The binder covers a largely helical surface where charged side chains surround a few exposed hydrophobic ones. That surface belongs to a lysozyme inhibitor LprI-like N-terminal domain-containing protein from Chromobacteriaceae. All structures and outcomes here are computed predictions, and real binding may differ.

Target sequence: MKSCLLALLALFASHAALAEDDPCQNANSTLEINDCKQKQFDARDKALNGRYRELLKKLRADEAQSGAKDKPSALLIQAQRKWIAFRDADCNTKYQIYIDGSIRNAVFLDCKIERTEQRLKELDPKLW

The starting minibinder, 85 residues long: SKLERIISALEYFIRVLRPHIKDFEAEGGNTVDPEDFEIFKEEAKVFGIEDPTEEQYLAAKIAYFMKKLQERVMFFLNSLKDELQ

The predicted pose of the binder on its target:
């Protein structure tokens, strides 16, 4: 149920090109830094949901003629739920390490961005 | 000045909320998207809900939107608190 909105929209996956300028490096305050990183995470998360939905459609089409007892689409649904839980727990560990500092939110968001970018690569439908 | 910092914080708050509201509207708002409802049904079955209703789908969609909105407000308040210190 929490993932239904994650399933709605494909957004542009981030291109593989690395940005020379980190737009968040130009921020002048904690508020601006956190806003910038939040936007980066939102874009990656939206793209991940779109890619997950595309992969799910592909797996359902492929498995329609399969005799597999454990359907890959059902396994992916479980894997993605567990992966989201892992991402949140792992990144919250980093948040708590920095709980007494103003950078705690930036560290948390950086962790989620990095994890989500890695997952985007793992769910590339061409690999499945 | 303190007033200028408060005005900047309010502009930040509006910037946080506007994209979230636009995404909800782009996803059909409080309406049933047939493709999304099919995915919701598939996910529900995996977690033991065999025949979810459209009302359950809409409730989950709205709850998710409200949870995301609450998270953004909390990040805003935490960022503002840090900024004003």
């Amino acid at each position: 149920m929490k993932s239904c909105l994650l399933a709605l929209l494909a957004l542009f996956a981030s291109h593989a090109a690395l940005a020379e300028d980190d737009p968040c490096q130009n921020a002048n305050s904690t508020l601006e830094i956190n806003d910038c990183k939040q936007k980066q995470f939102d874009a990656r998360d939206k793209a991940l949901n779109g890619r997950y939905r595309e992969l799910l459609k592909k797996l359902r089409a492929d498995e329609a003629q399969s005799g597999a007892k454990d359907k890959p689409s059902a396994l992916l649904i479980q894997a993605q739920r567990k992966w989201i839980a892992f991402r949140d727990a792992d990144c919250n560990t980093k948040y708590q390490i920095y709980i007494d500092g103003s950078i705690r939110n930036a560290v948390f968001l950086d962790c989620k961005i990095e994890r989500t970018e890695q997952r985007l690569k793992e769910l590339d439908p061409k690999l499945w | 000045s303190k007033l200028e910092r408060i005005i900047s914080a309010l502009e930040y708050f509006i910037r946080v909320l506007r994209p979230h509201i636009k995404d909800f509207e782009a996803e059909g708002g409080n309406t049933v998207d047939p493709e999304d409802f099919e995915i919701f049904k598939e996910e529900a079955k995996v977690f033991g809900i065999e025949d979810p209703t459209e009302e359950q789908y809409l409730a989950a969609k709205i709850a998710y939107f409200m949870k995301k909105l609450q998270e953004r407000v909390m990040f805003f308040l935490n960022s503002l608190k840090d900024e004003l210190q």

In this first baseline, binder helix 2 lies against the target's Arg53, Arg60 and Ile77, while helix 3 reaches its Leu31, Asp42 and Arg104. Every swap is in the binder.

Round 1 changes glutamate 27 to leucine and phenylalanine 47 to glutamate, and is predicted to be neutral. Position 27, in helix 1, leaves the target's Leu8 and Leu9. In helix 2, Glu47 trades contact with target Ile77 for a salt bridge to Arg81 as the pose shifts. The new charge pair may offset the lost hydrophobic contacts. Neither swap is kept.

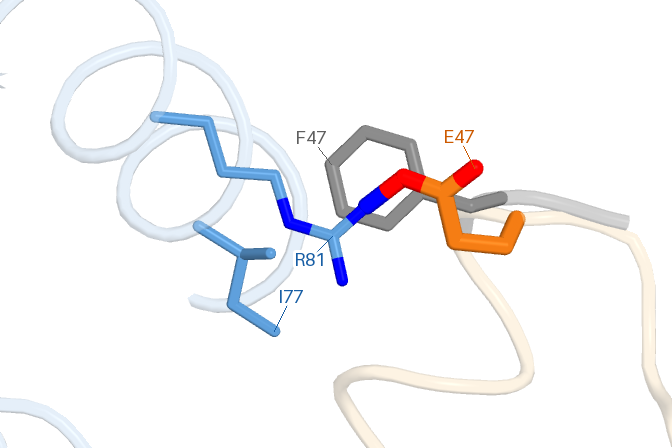
Phenylalanine 47 to glutamate, with the old side chain gray, the new one orange, and target Ile77 and Arg81 blue. Only one of the repeated predictions is pictured each time, with dashes for its possible hydrogen bonds; only those that persist from model to model count as bonds in the text.

In round 2, glutamate 42 to aspartate and lysine 61 to leucine make the modelled interaction weaker. The shorter acid in helix 2 still pairs with target Arg60, and position 61 in helix 3 loses only a glancing contact. The binder moves, however, and its Phe75 exchanges target Phe108 for Asn34, which may be the cost.

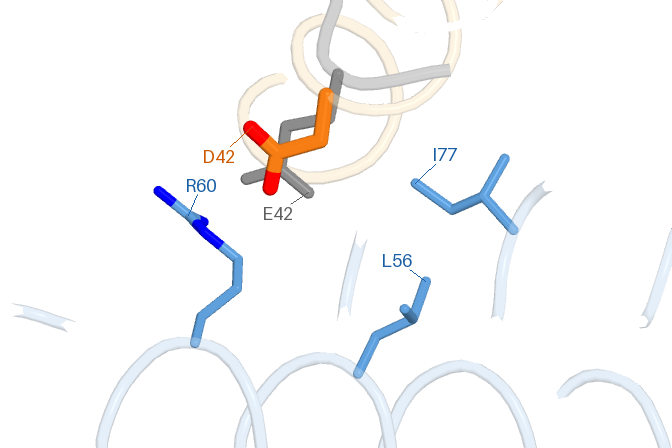
Glutamate 42 to aspartate beside target Leu56, Arg60 and Ile77.

Round 3, glutamate 27 to aspartate with phenylalanine 75 to isoleucine, is predicted to boost binding. Asp27 leaves target Leu8 and Leu9 and just grazes Lys2 and Lys46. Ile75, in helix 3, settles against target Asn34, Asn105 and Leu109. In the shifted pose, binder Lys67 pairs with target Asp88, and binder Glu71 meets target Phe108 and Lys112. The smaller branched side chain may let the helix seat better, though neither swap is tested alone. Both enter the baseline.

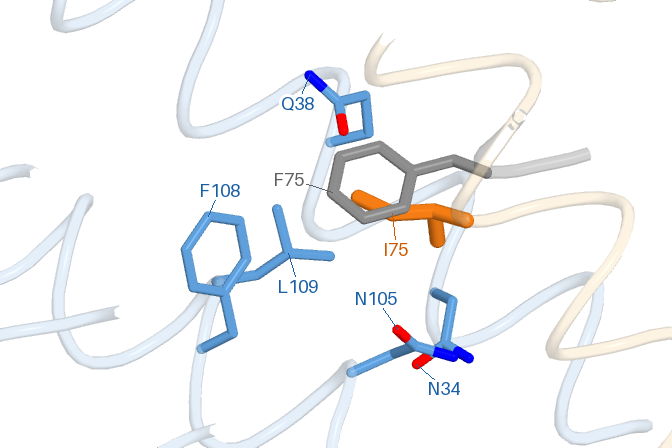
Phenylalanine 75 to isoleucine among target Asn34, Asn105, Phe108 and Leu109.

Aspartate 27 to serine and valine 46 to alanine, in round 4, are computed to be unfavorable. Val46 in helix 2 rests on target Ala74, Ile77 and Gln78, whereas alanine hardly reaches Gln78. Binder Glu42 and Glu43 also lose their bonds to target Arg60 and Tyr52, suggesting that valine steadies this stretch. Ser27 has no lasting partner.

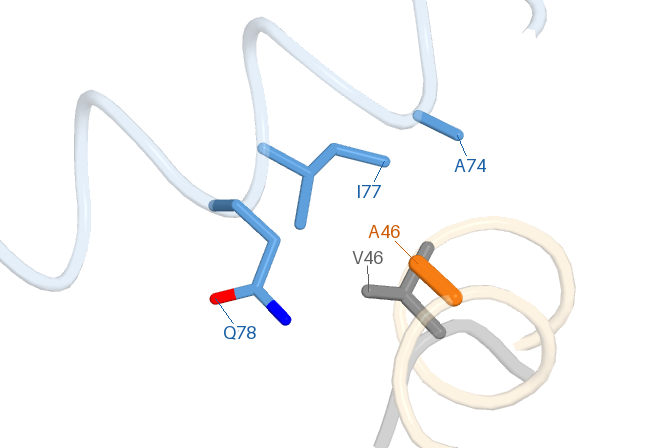
Valine 46 to alanine near target Ala74, Ile77 and Gln78.

Round 5 combines aspartate 27 to tyrosine, valine 46 to alanine and lysine 61 to glutamate, and the modelled interaction gets much weaker. Ala46 again gives up valine's packing, binder Glu43 loses target Tyr52, and binder Phe47 leaves target Ile77. Neither Tyr27 nor Glu61 holds a contact, so the size of the drop is only partly explained.

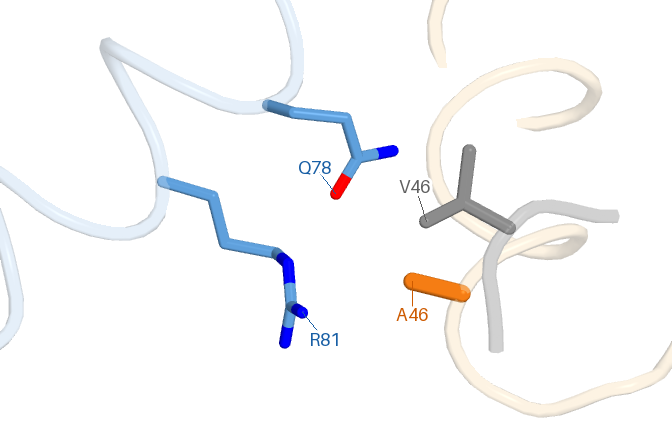
Valine 46 to alanine by target Gln78 and Arg81, with the old binder overlaid on the new pose.

With valine 16 to asparagine and isoleucine 75 to alanine, the round 6 design is less likely to bind, by the model. Asn16 in helix 1 keeps little of valine's contact with target Asp35. Ala75 loses target Asn34, Asn105 and Leu109, and the salt bridge from binder Lys67 to target Asp88 goes too. A methyl group is probably too small for this site.

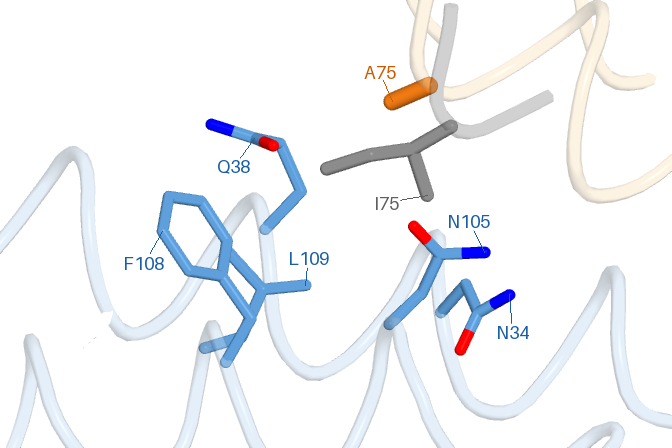
Isoleucine 75 to alanine among target Asn34, Gln38, Asn105 and Leu109.

Round 7 takes asparagine 78 to glutamate, serine 79 to tryptophan and aspartate 82 to leucine, all in helix 3, and is predicted to be deleterious. Glu78 gives up a hydrogen bond to target Tyr95 and takes over the Arg104 salt bridge, which Leu82 cannot make. Trp79 stays on target Leu31 but lacks serine's hydrogen bond to Asn34. These polar losses may outweigh the salt bridges gained elsewhere.

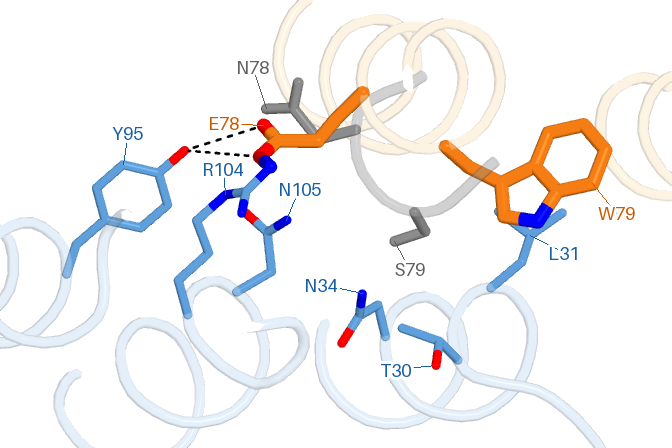
Asparagine 78 to glutamate and serine 79 to tryptophan near target Leu31, Asn34, Tyr95 and Arg104.

In round 8, alanine 9 to methionine, glycine 28 to aspartate and glutamate 43 to phenylalanine are predicted to diminish binding sharply. Met9 in helix 1 leans on target Leu31, and Asp28 in a loop stays free. Phe43 in helix 2 cannot keep glutamate's hydrogen bond to target Tyr52 and moves from Ile77 to Arg81. The pose shifts and binder Val46 loses target Ala74 and Ile77, so that bond may help position the helix.

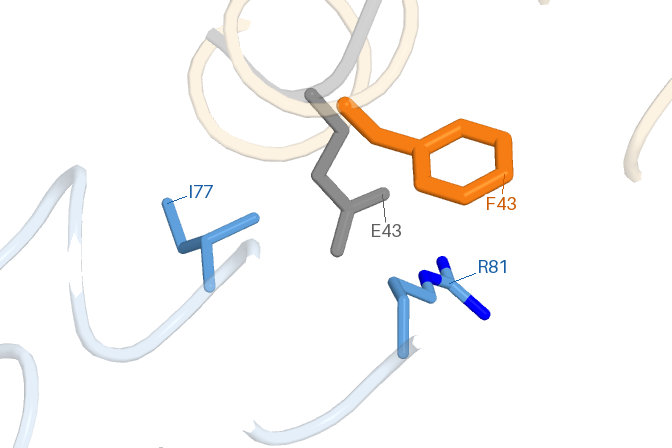
Glutamate 43 to phenylalanine by target Ile77 and Arg81, with the old binder overlaid on the new pose.

Round 9 brings aspartate 27 to glutamine, valine 46 to threonine and isoleucine 75 to histidine. The modelled interaction gets weaker. In an altered pose, Gln27 has no stable contact, Thr46 retains only target Gln78, and His75 turns to target Tyr95 and Phe108. Both aliphatic anchors become more polar, which plausibly suits the target's Ile77 and Leu109 less well.

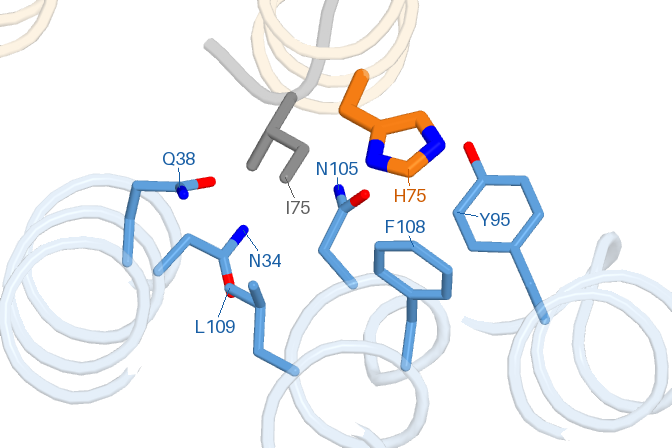
Isoleucine 75 to histidine among target Asn34, Tyr95, Asn105, Phe108 and Leu109.

Glutamate 42 to proline and aspartate 82 to asparagine leave the round 10 design far less likely to bind, by the model. No reliable pose emerges, so any explanation rests on chemistry. Proline probably disrupts helix 2, and the swaps remove the charges that pair with target Arg60 and Arg104.

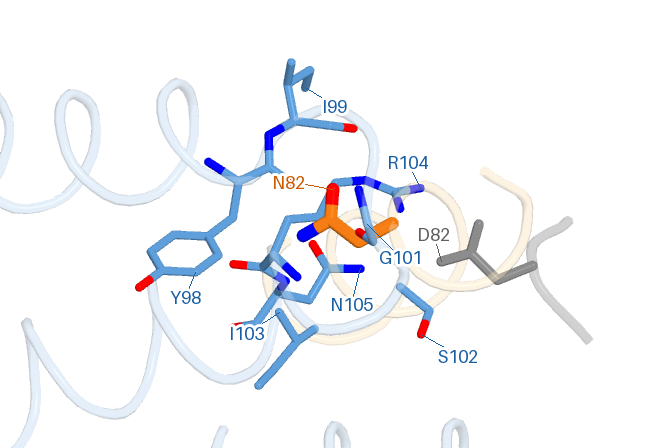
Aspartate 82 to asparagine near target Ser102 and Arg104, with the variant placed on the earlier pose.

Round 11, with glycine 28 to glutamate, glutamate 42 to glutamine and arginine 72 to glutamine, is computed to be unfavorable. Glu28 finds no partner. Gln42 still touches target Arg60, and Gln72 in helix 3 still touches target Gln38, but the salt bridges to target Arg60 and Asp42 are gone. Losing the latter may matter, though the effects are not separated.

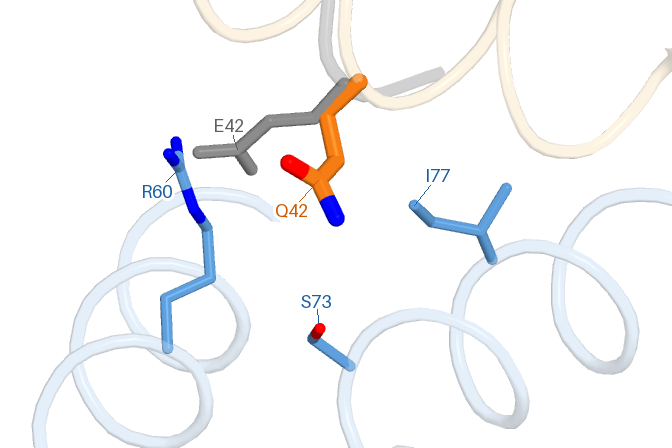
Glutamate 42 to glutamine beside target Arg60, Ser73 and Ile77.

In round 12, glutamate 71 to arginine, asparagine 78 to glutamate and glutamate 83 to proline leave the modelled interaction about unchanged. Glu78 keeps target Tyr95 and adds Asn105 and Arg104, while the backbone of Pro83 bonds to target Thr30 and Ser102. Arg71 finds target Asn92 but forfeits the Lys112 salt bridge. Gains and losses along helix 3 seem to cancel, and the baseline stands.

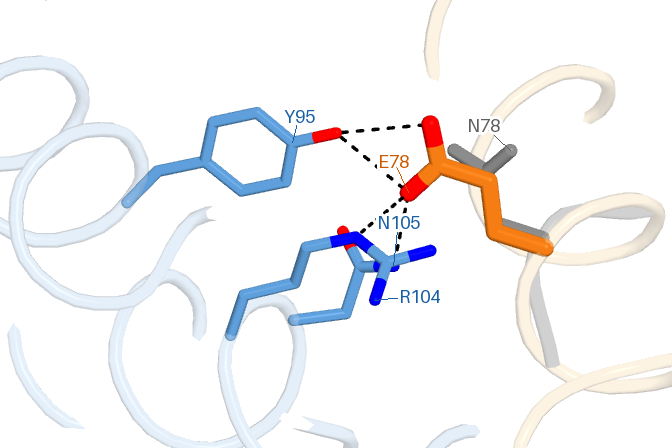
Asparagine 78 to glutamate facing target Tyr95, Arg104 and Asn105.

Round 13 trims isoleucine 39 to valine and glutamate 42 to alanine, and is predicted to be neutral. Val39 in helix 2 preserves the contact with target Arg53, while Ala42 only brushes target Arg60 and Ile77. The salt bridge at position 42 therefore looks dispensable. Neither swap is carried forward.

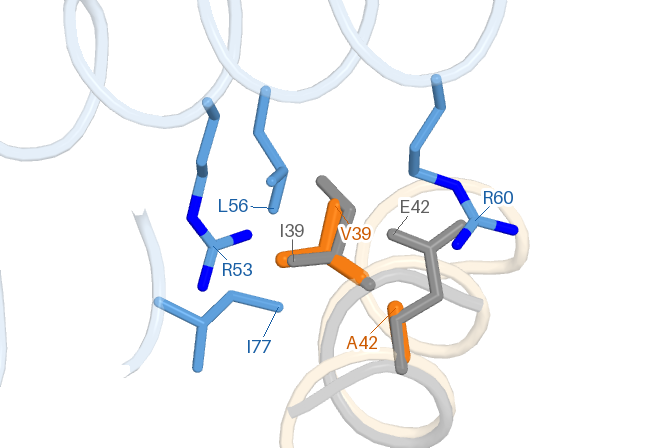
Isoleucine 39 to valine and glutamate 42 to alanine near target Arg53, Leu56, Arg60 and Ile77.

Valine 16 to alanine and asparagine 78 to glutamine, in round 14, are predicted to be beneficial. Ala16 largely withdraws from target Asp35. Gln78, one methylene longer than asparagine, keeps the hydrogen bond to target Tyr95, adds one to Asn105 and lies against Arg104. Binder Lys68 also pairs with target Asp42. The amide's extra reach is a plausible cause, although Ala16 may contribute. Both swaps join the baseline.

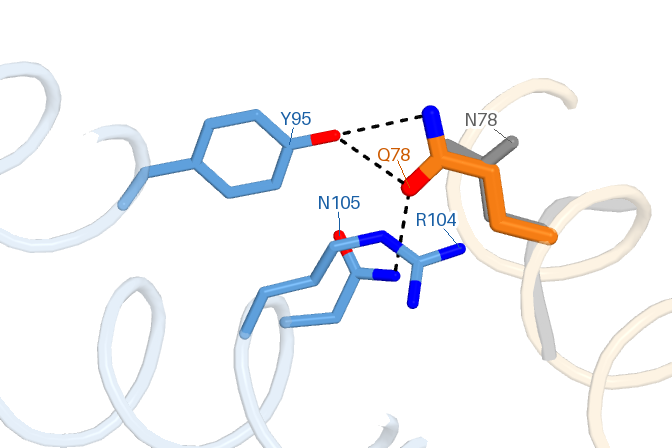
Asparagine 78 to glutamine facing target Tyr95, Arg104 and Asn105.

Round 15 changes glutamate 35 to arginine, glutamate 42 to arginine and glutamate 71 to glutamine, and is computed to be strongly unfavorable. The binder cannot be placed with confidence. In the baseline these acids pair with target Lys57, Arg60 and Lys112, respectively, so attraction is removed and the two arginines probably add repulsion.

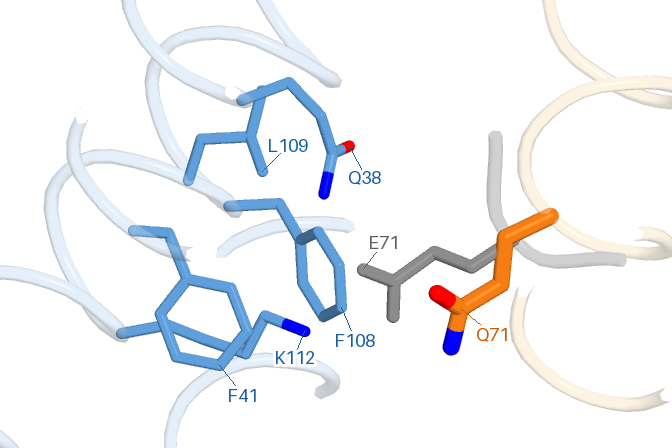
Glutamate 71 to glutamine near target Gln38, Phe108 and Lys112, with the variant placed on the earlier pose.

In round 16, histidine 20 to phenylalanine, glutamate 42 to leucine and alanine 60 to serine make the modelled interaction stronger. Leu42 gives up the salt bridge but stays against target Arg60, perhaps along its aliphatic stem. Phe20 in helix 1 now grazes target Asp42, which loses its pairing with binder Lys68, and Ser60 in helix 3 stays out of contact. These contacts do not clearly explain the gain. All three swaps are kept.

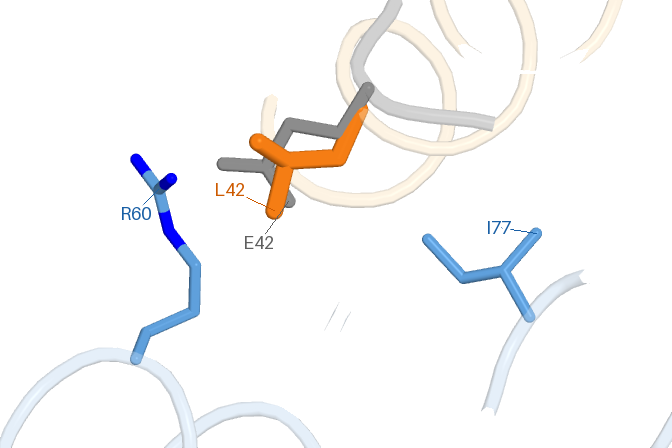
Glutamate 42 to leucine beside target Arg60 and Ile77.

This design, carrying the swaps of rounds 3, 14 and 16, is the best overall. Its interface is confidently predicted, and by the model it is far more likely to bind than the start.

Final sequence: SKLERIISALEYFIRALRPFIKDFEADGGNTVDPEDFEIFKLEAKVFGIEDPTEEQYLASKIAYFMKKLQERVMIFLQSLKDELQ

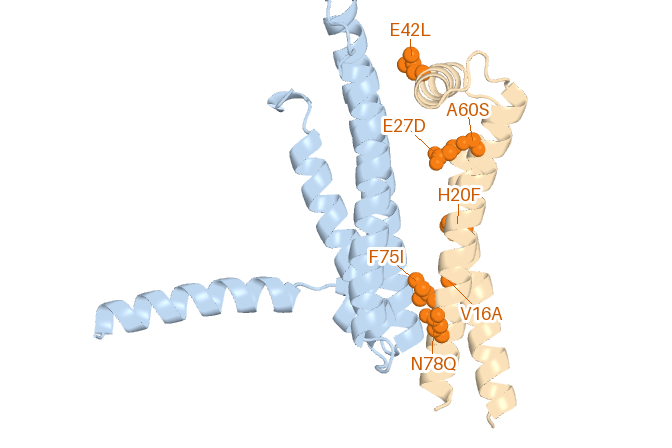
The final complex, with the target pale blue, the binder pale orange and side chains that differ from the start as orange spheres.

The predictions favor two compact aliphatic anchors: binder Val46 on target Ala74, Ile77 and Gln78, and binder Ile75 on target Asn34, Asn105 and Leu109. Around them they favor hydrogen bonds from binder Glu43 to target Tyr52, binder Gln78 to target Tyr95 and Asn105, and binder Ser79 to target Asn34. Complementary charges complete the interface, with binder acids at 35, 71 and 82 facing target Lys57, Lys112 and Arg104, and binder Lys67 and Arg72 facing target Asp88 and Asp42. Binder position 42 needs no charge and accepts leucine.

Since the swaps come in groups, each preference is an inference. The predictions argue against shrinking either anchor or making it polar, putting aromatic bulk at 43 or 79, removing the acid at 82, placing proline within helix 2, and presenting positive charge to the target's Lys57 and Arg60.